A minibinder for an ABC transporter protein, one mutation at a time

The surface this binder covers is a patchwork of helices, strands and loops, where leucines and aromatic rings lie among arginines and polar side chains. It belongs to an ABC transporter protein from Lactobacillales, and the sequence here may be just one domain.

The target: MILETRHLSKIYGNKRAVHDLNLQIEAGSFTAILGTNGAGKSTTIQMLTRLLQPTTGEILYNSNIKLGVVFQNSVLDDMLTVRENLDIRAGQYNMIDKGKVDSLIEQLGLKKFSTQLYGTLSGGQKRRVDIARALLNNPDVLFLDEPTTGLDIQTRKVIWDLIHHLQMKEKMTVILTTHYLDEADDADMIYI

The starting binder, 63 residues with an opening loop and two helices: QSIKPLKFDEGLLGVFKADIEKKERDIKEYPVDSEEERKEQEQELKEWKESYEENKKEIEERR

Folding the sequences together gives this model.
Amino acid sequence: MILETRHLSKIYGNKRAVHDLNLQIEAGSFTAILGTNGAGKSTTIQMLTRLLQPTTGEILYNSNIKLGVVFQNSVLDDMLTVRENLDIRAGQYNMIDKGKVDSLIEQLGLKKFSTQLYGTLSGGQKRRVDIARALLNNPDVLFLDEPTTGLDIQTRKVIWDLIHHLQMKEKMTVILTTHYLDEADDADMIYI
Amino acid sequence: QSIKPLKFDEGLLGVFKADIEKKERDIKEYPVDSEEERKEQEQELKEWKESYEENKKEIEERR
């Protein structure tokens, strides 16, 4: 058990964004949280990553885990190159050597785009860069908030396959949110 | 027992700050018509900012 929630809830005024969520996440597992838009998926990810405090309930972690997050909306700078974005974000971490950026560029198939402006990339290429950013600190758990939403059907499959391959190759713990049933069906565990 | 990652990374905090800034811009540029919806957006933004400051203080205290 790398992460567990107990009766996790979040309320904004009169809106119950998350209700009584009880997760049990095993290390190296691939977990999907399935739901429609407005079903509290982004709020759940924000709470699980400590970016937002729950209203009630508890989140229990291994005390030394490192977290990586891919948000639904990109947070990288359109006016910087792929490499520039990654180098800047790597500089925010102590102990990240610069070889890490080169390794991720290779691993995620970004080598021929590394000097291209992020804003000029396709949606799928941007998503690969977003994933690379989330992997800079060698996370124990990778959270992805609707990682394929907004992509065409073919690109969605490519990005999905990439995420699944990374998870299986590295035995990484992955938690993602999606509203696509076919993506959820491939997970080791599905929460609705 | 509220257990949290002891090594909340500065990089993750920077990502959250960018997300907060985007939410502020979206609220300003795309105002909603409903007072109820506006209050919900403001409450969400307020809580995001409070959480950001809390996490920032924790990182600073680890130094």

Nothing here is measured in a lab: every structure and every outcome is computed. Each variant makes one binder mutation in the parent sequence, meaning the best design so far, and is compared with it.

1. Binder E44, in the second helix, rests against target Y12. What does E44Q do to affinity? Prediction: It leaves it about the same. The glutamine finds no lasting contact with the target, which suggests that this touch on the tyrosine is worth little.

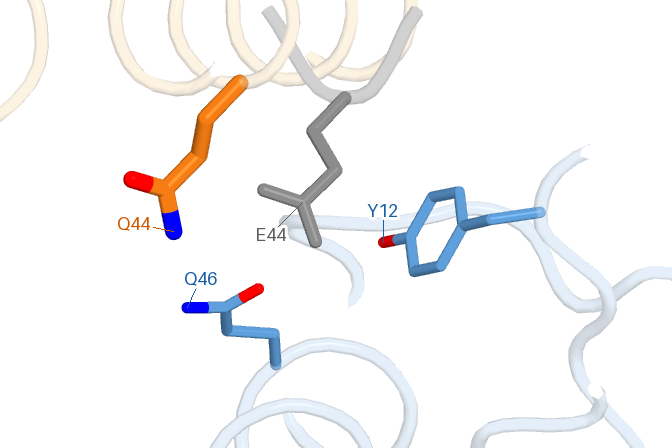
E44Q beside target Y12 and Q46, with the old side chain in gray, the new one in orange and target residues in blue. These views use one predicted model apiece and draw its polar contacts as dashes; the description keeps to bonds found in a majority of the models.

2. In the opening loop, binder K4 only grazes target Y61 and S63. Would K4I tighten or loosen the grip? Prediction: Neither, likely. Isoleucine brushes target I59 and Y61, and binder P5 picks up target L60. The side chain at position 4 seems too peripheral to matter much.

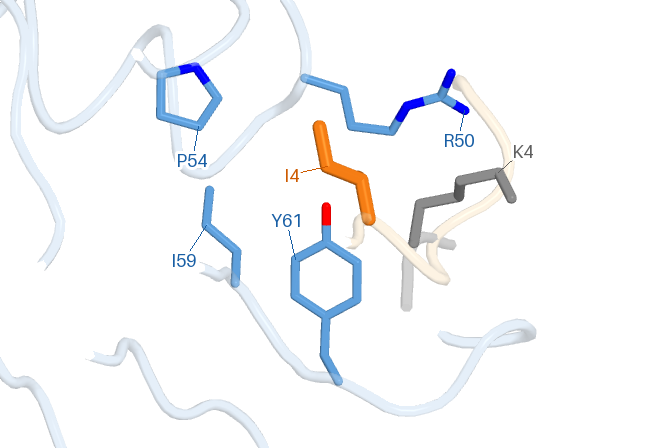
K4I with target R50, P54, I59 and Y61.

3. E44D keeps the charge but shortens the binder side chain that leans on target Y12. Does it weaken the binder's hold? Prediction: No, the hold is essentially unaffected. Aspartate makes no steady contact. Elsewhere, binder D19 pairs with target R133 and binder S51 meets target L51, with no net benefit.

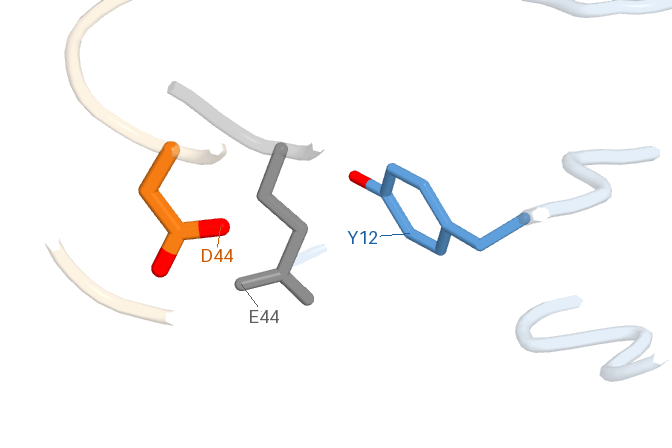
E44D next to target Y12.

4. Binder I3 lies against target L60 and Y61, both in a strand. Is the interaction likely to be reinforced by I3L? Prediction: Yes, likely reinforced. Leucine keeps both partners and adds target M1, I2, L3, E4 and N62. Moving the branch one carbon outward may suit this largely hydrophobic patch. Other contacts shift too, including a new salt bridge from binder D19 to target R133. I3L enters the parent sequence.

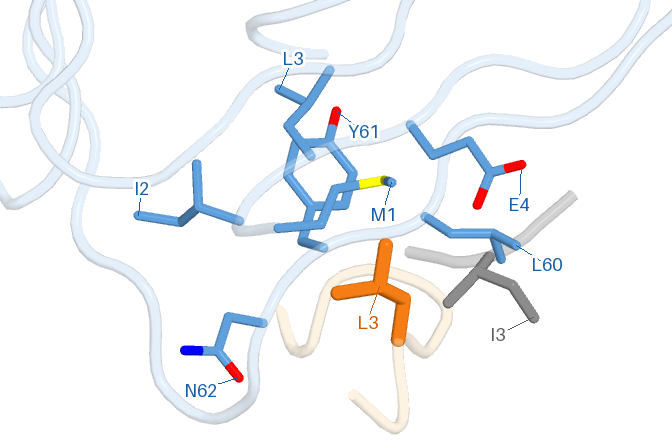
I3L among target M1 to E4 and L60 to N62, with the old binder laid onto the new pose.

5. Binder G14, in the first helix, hardly reaches target Q92. Is binding worse or better with G14I? Prediction: Worse. Isoleucine does press against that glutamine, but binder N55 loses its packing against target R50. A bulky, branched residue here may nudge the binder out of position.

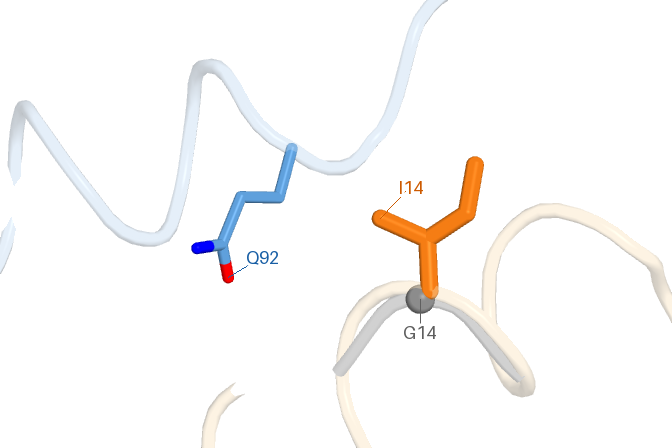
G14I beside target Q92.

6. Binder L3 touches the target's first four residues and its L60 to N62 stretch. What does L3K do to affinity? Prediction: It reduces it. Lysine retains only target L60, and binder P5 loses that same partner. A charged tip is probably a poor substitute for leucine's compact hydrocarbon on this patch.

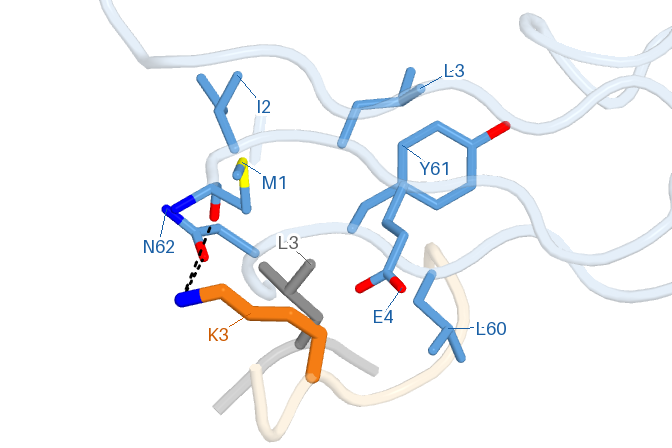
L3K with target M1 to E4 and L60 to N62.

7. Binder D19, in the first helix, touches target V75 and forms salt bridges with target R89 and R133. Would D19E tighten or loosen the grip? Prediction: Probably neither. The longer acid lies against target F71 and V75 and gives up both bridges, hinting that they bring little net benefit.

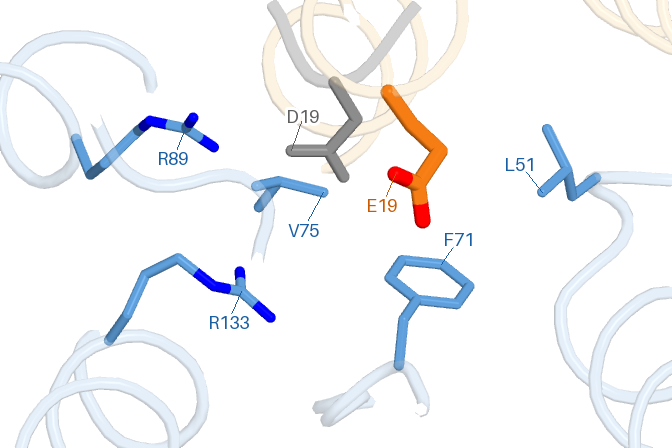
D19E among target L51, F71, V75, R89 and R133.

8. In the second helix, binder S51 hydrogen bonds to target Q53 and the backbone of target R50, while touching target L51 and L52. Does S51Q reduce the hold? Prediction: No, it stays much the same. Glutamine keeps both leucine contacts without the hydrogen bonds, so those bonds appear dispensable.

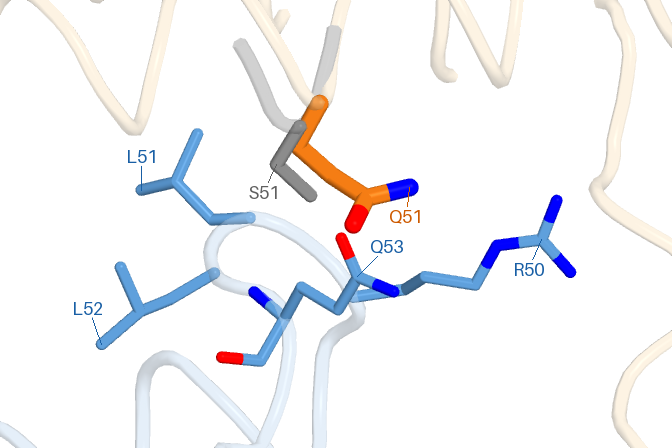
S51Q alongside target R50, L51, L52 and Q53.

9. D19A removes the binder acid that sits by target V75 and bridges target R89 and R133. Is this likely to reinforce the interaction? Prediction: Yes, it likely does. Alanine only skims target F71 and V75, while binder L6, D9 and F16 gain contacts with target L67, N137 and R50, respectively. Alanine favors helices and may avoid the cost of partly burying a charge, which either acid would pay. D19A is carried forward.

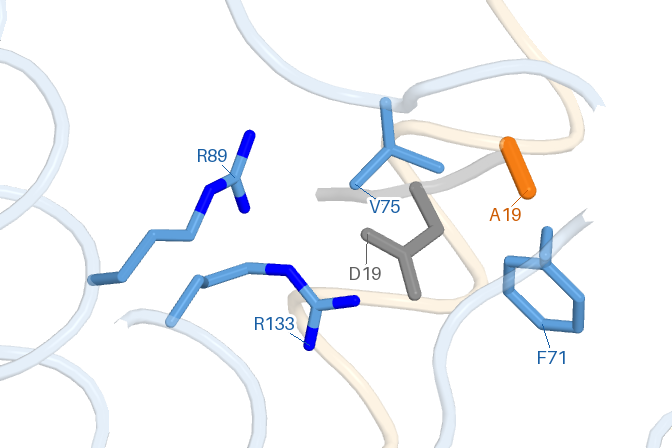
D19A with target F71, V75, R89 and R133.

10. Binder V15, in the first helix, sits against target R133. Is binding worse or better with V15E? Prediction: Neither; it is about unchanged. Glutamate forms salt bridges with target R89 and R133, but the attraction may only just repay the cost of stripping water from the charges.

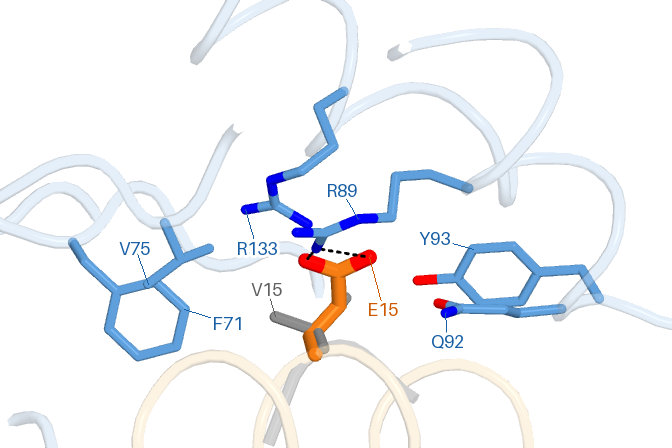
V15E amid target F71, V75, R89, Q92, Y93 and R133.

11. Earlier in that helix, binder L12 nestles against target L67. What does L12V do to affinity? Prediction: It lowers it. Valine still touches the same residue, so the contacts alone do not explain the drop. Its shorter reach or weaker preference for helices could be responsible.

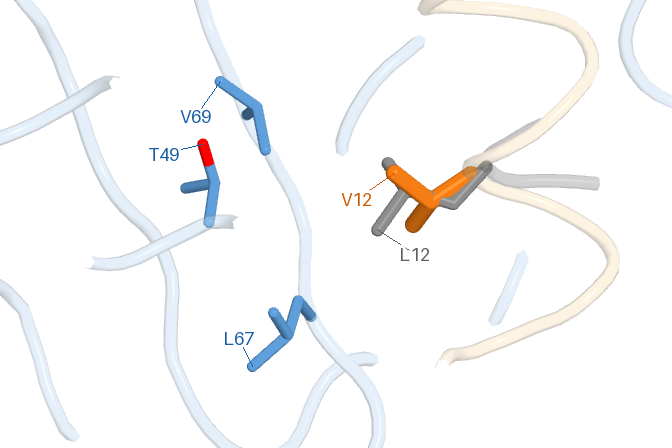
L12V near target T49, L67 and V69.

12. Binder K7, in the opening loop, makes glancing contact with target N64 and I65. Would K7Q tighten or loosen the grip? Prediction: Most likely neither. Glutamine just brushes target N64, and binder E54 loses its hydrogen bond to target Q53 at no apparent cost.

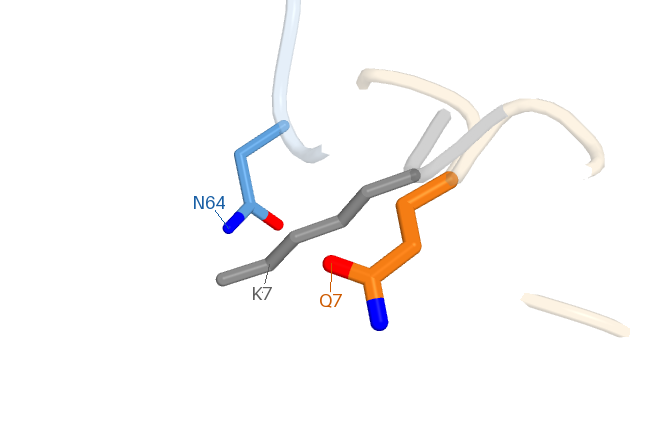
K7Q beside target N64.

13. K7D reverses the charge of that same binder lysine at the fringe of target N64 and I65. Does it reduce the hold? Prediction: No, the hold is about the same. Aspartate has no stable partner, and the bond from binder E54 to target Q53 goes again. Charge seems to matter little here.

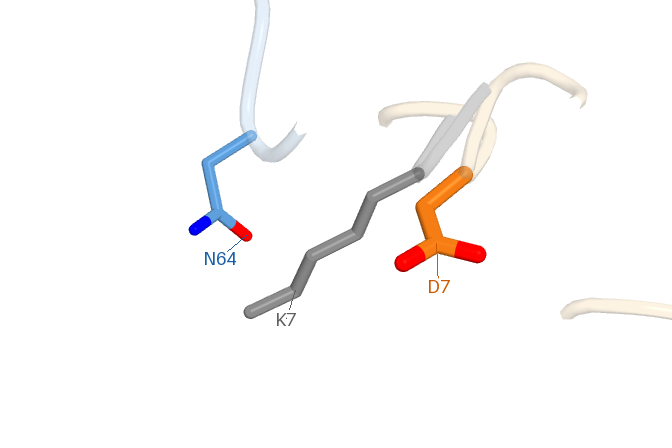
K7D beside target N64.

14. Binder F8, also in the loop, lays its ring against target R50. Is the interaction likely to be reinforced by F8V? Prediction: Yes, and by a large margin. Valine keeps that contact, while binder L6 gains target T49 and binder V15 gains target F71 and V75. Binder D9 loses its hydrogen bond to target N137. The smaller side chain may let nearby hydrophobic residues settle closer. F8V joins the parent sequence.

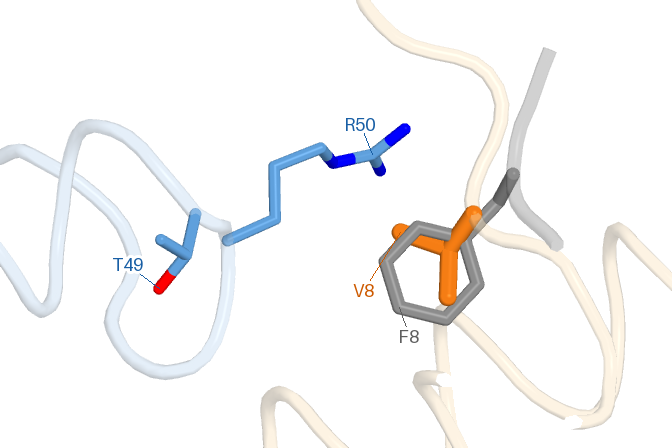
F8V with target T49 and R50.

15. Binder D9 now has only faint contact with target Y93 and N137. Is binding worse or better with D9H? Prediction: Worse. Histidine settles against the tyrosine, while binder Q43 slips off target Y12. These changes offer no clear explanation, though aspartate may help stabilize the start of the first helix.

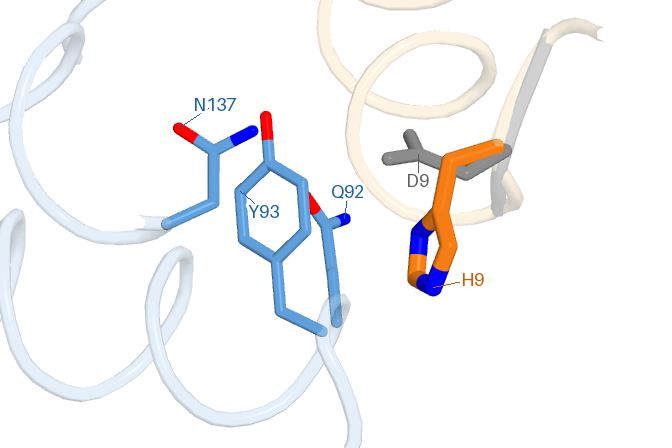
D9H near target Q92, Y93 and N137.

16. Binder S51 still hydrogen bonds to the backbone of target R50 and touches target L52. What does S51I do to affinity? Prediction: It reduces it sharply. Isoleucine contacts target L51 and L52 without the bond, and the binder's loop rearranges, its L6 leaving target T49 and R50. Glutamine also lacks the bond yet is tolerated in an earlier parent sequence, so the likelier problem is stiff, nonpolar branching close to the backbone.

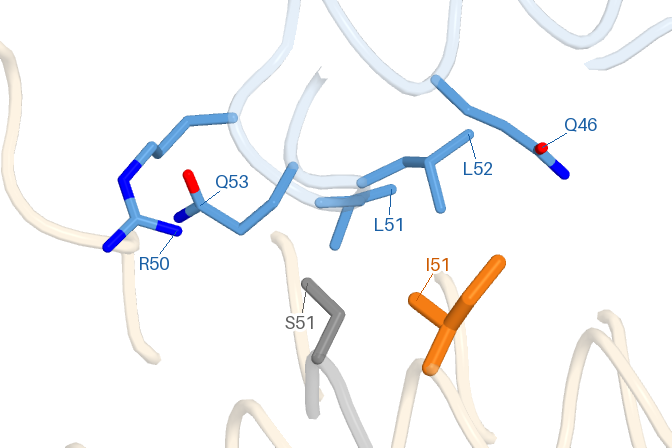
S51I among target Q46 and R50 to Q53.

17. Binder K22, in the first helix, leans on target S74. Would K22Q tighten or loosen the grip? Prediction: Neither, likely. Glutamine scarcely reaches the serine, and binder V15 and Q43 lose target V75 and Y12, respectively. The lysine appears to contribute little.

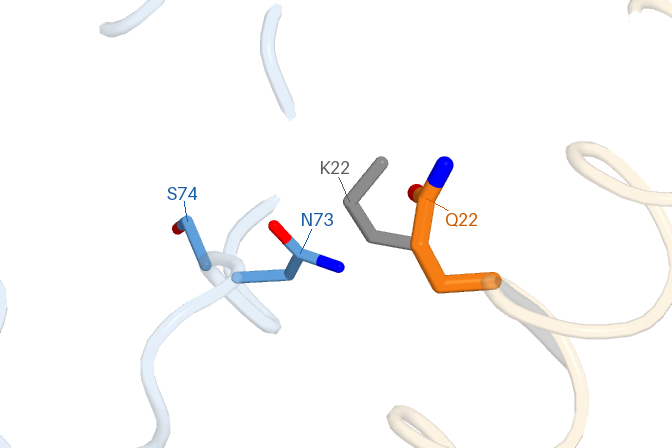
K22Q next to target N73 and S74.

The best design overall is variant 14, which carries I3L, F8V and D19A. It is predicted to bind far better than the starting binder, with a confidently modelled interface.

Its sequence: QSLKPLKVDEGLLGVFKAAIEKKERDIKEYPVDSEEERKEQEQELKEWKESYEENKKEIEERR

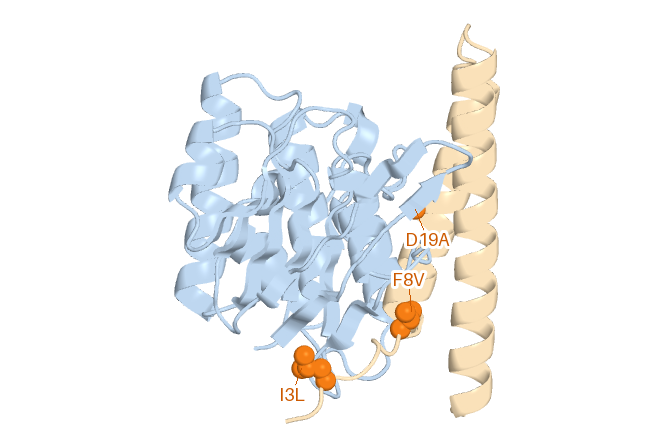
The whole final complex, with the target in pale blue, the binder in pale orange and the side chains that differ from the start as orange spheres.

So what does this target want from a binder? In the modelled complex, the binder's loop residues L3, P5, L6 and V8 stretch from the target's L60 and Y61 strand to its R50. Binder L12, V15 and F16 cover target L51, L67, F71 and V75. The second helix supplies polar contacts, with binder E47 meeting target K10, binder W48 meeting target Q46, and binder S51, N55 and E58 converging on target R50. Several of these positions are never mutated, so their importance is inferred from the structure alone.

On the binder, the predictions favor leucine at 3 and 12, valine over phenylalanine at 8, alanine over an acid at 19, and serine or glutamine at 51. Positions 4, 7, 15, 22 and 44 tolerate the substitutions tried. The predictions argue against lysine at 3, histidine at 9, valine at 12, isoleucine in place of glycine at 14 and, above all, isoleucine at 51. Overall, they reward well-sized hydrophobic side chains more than salt bridges to target R89 and R133.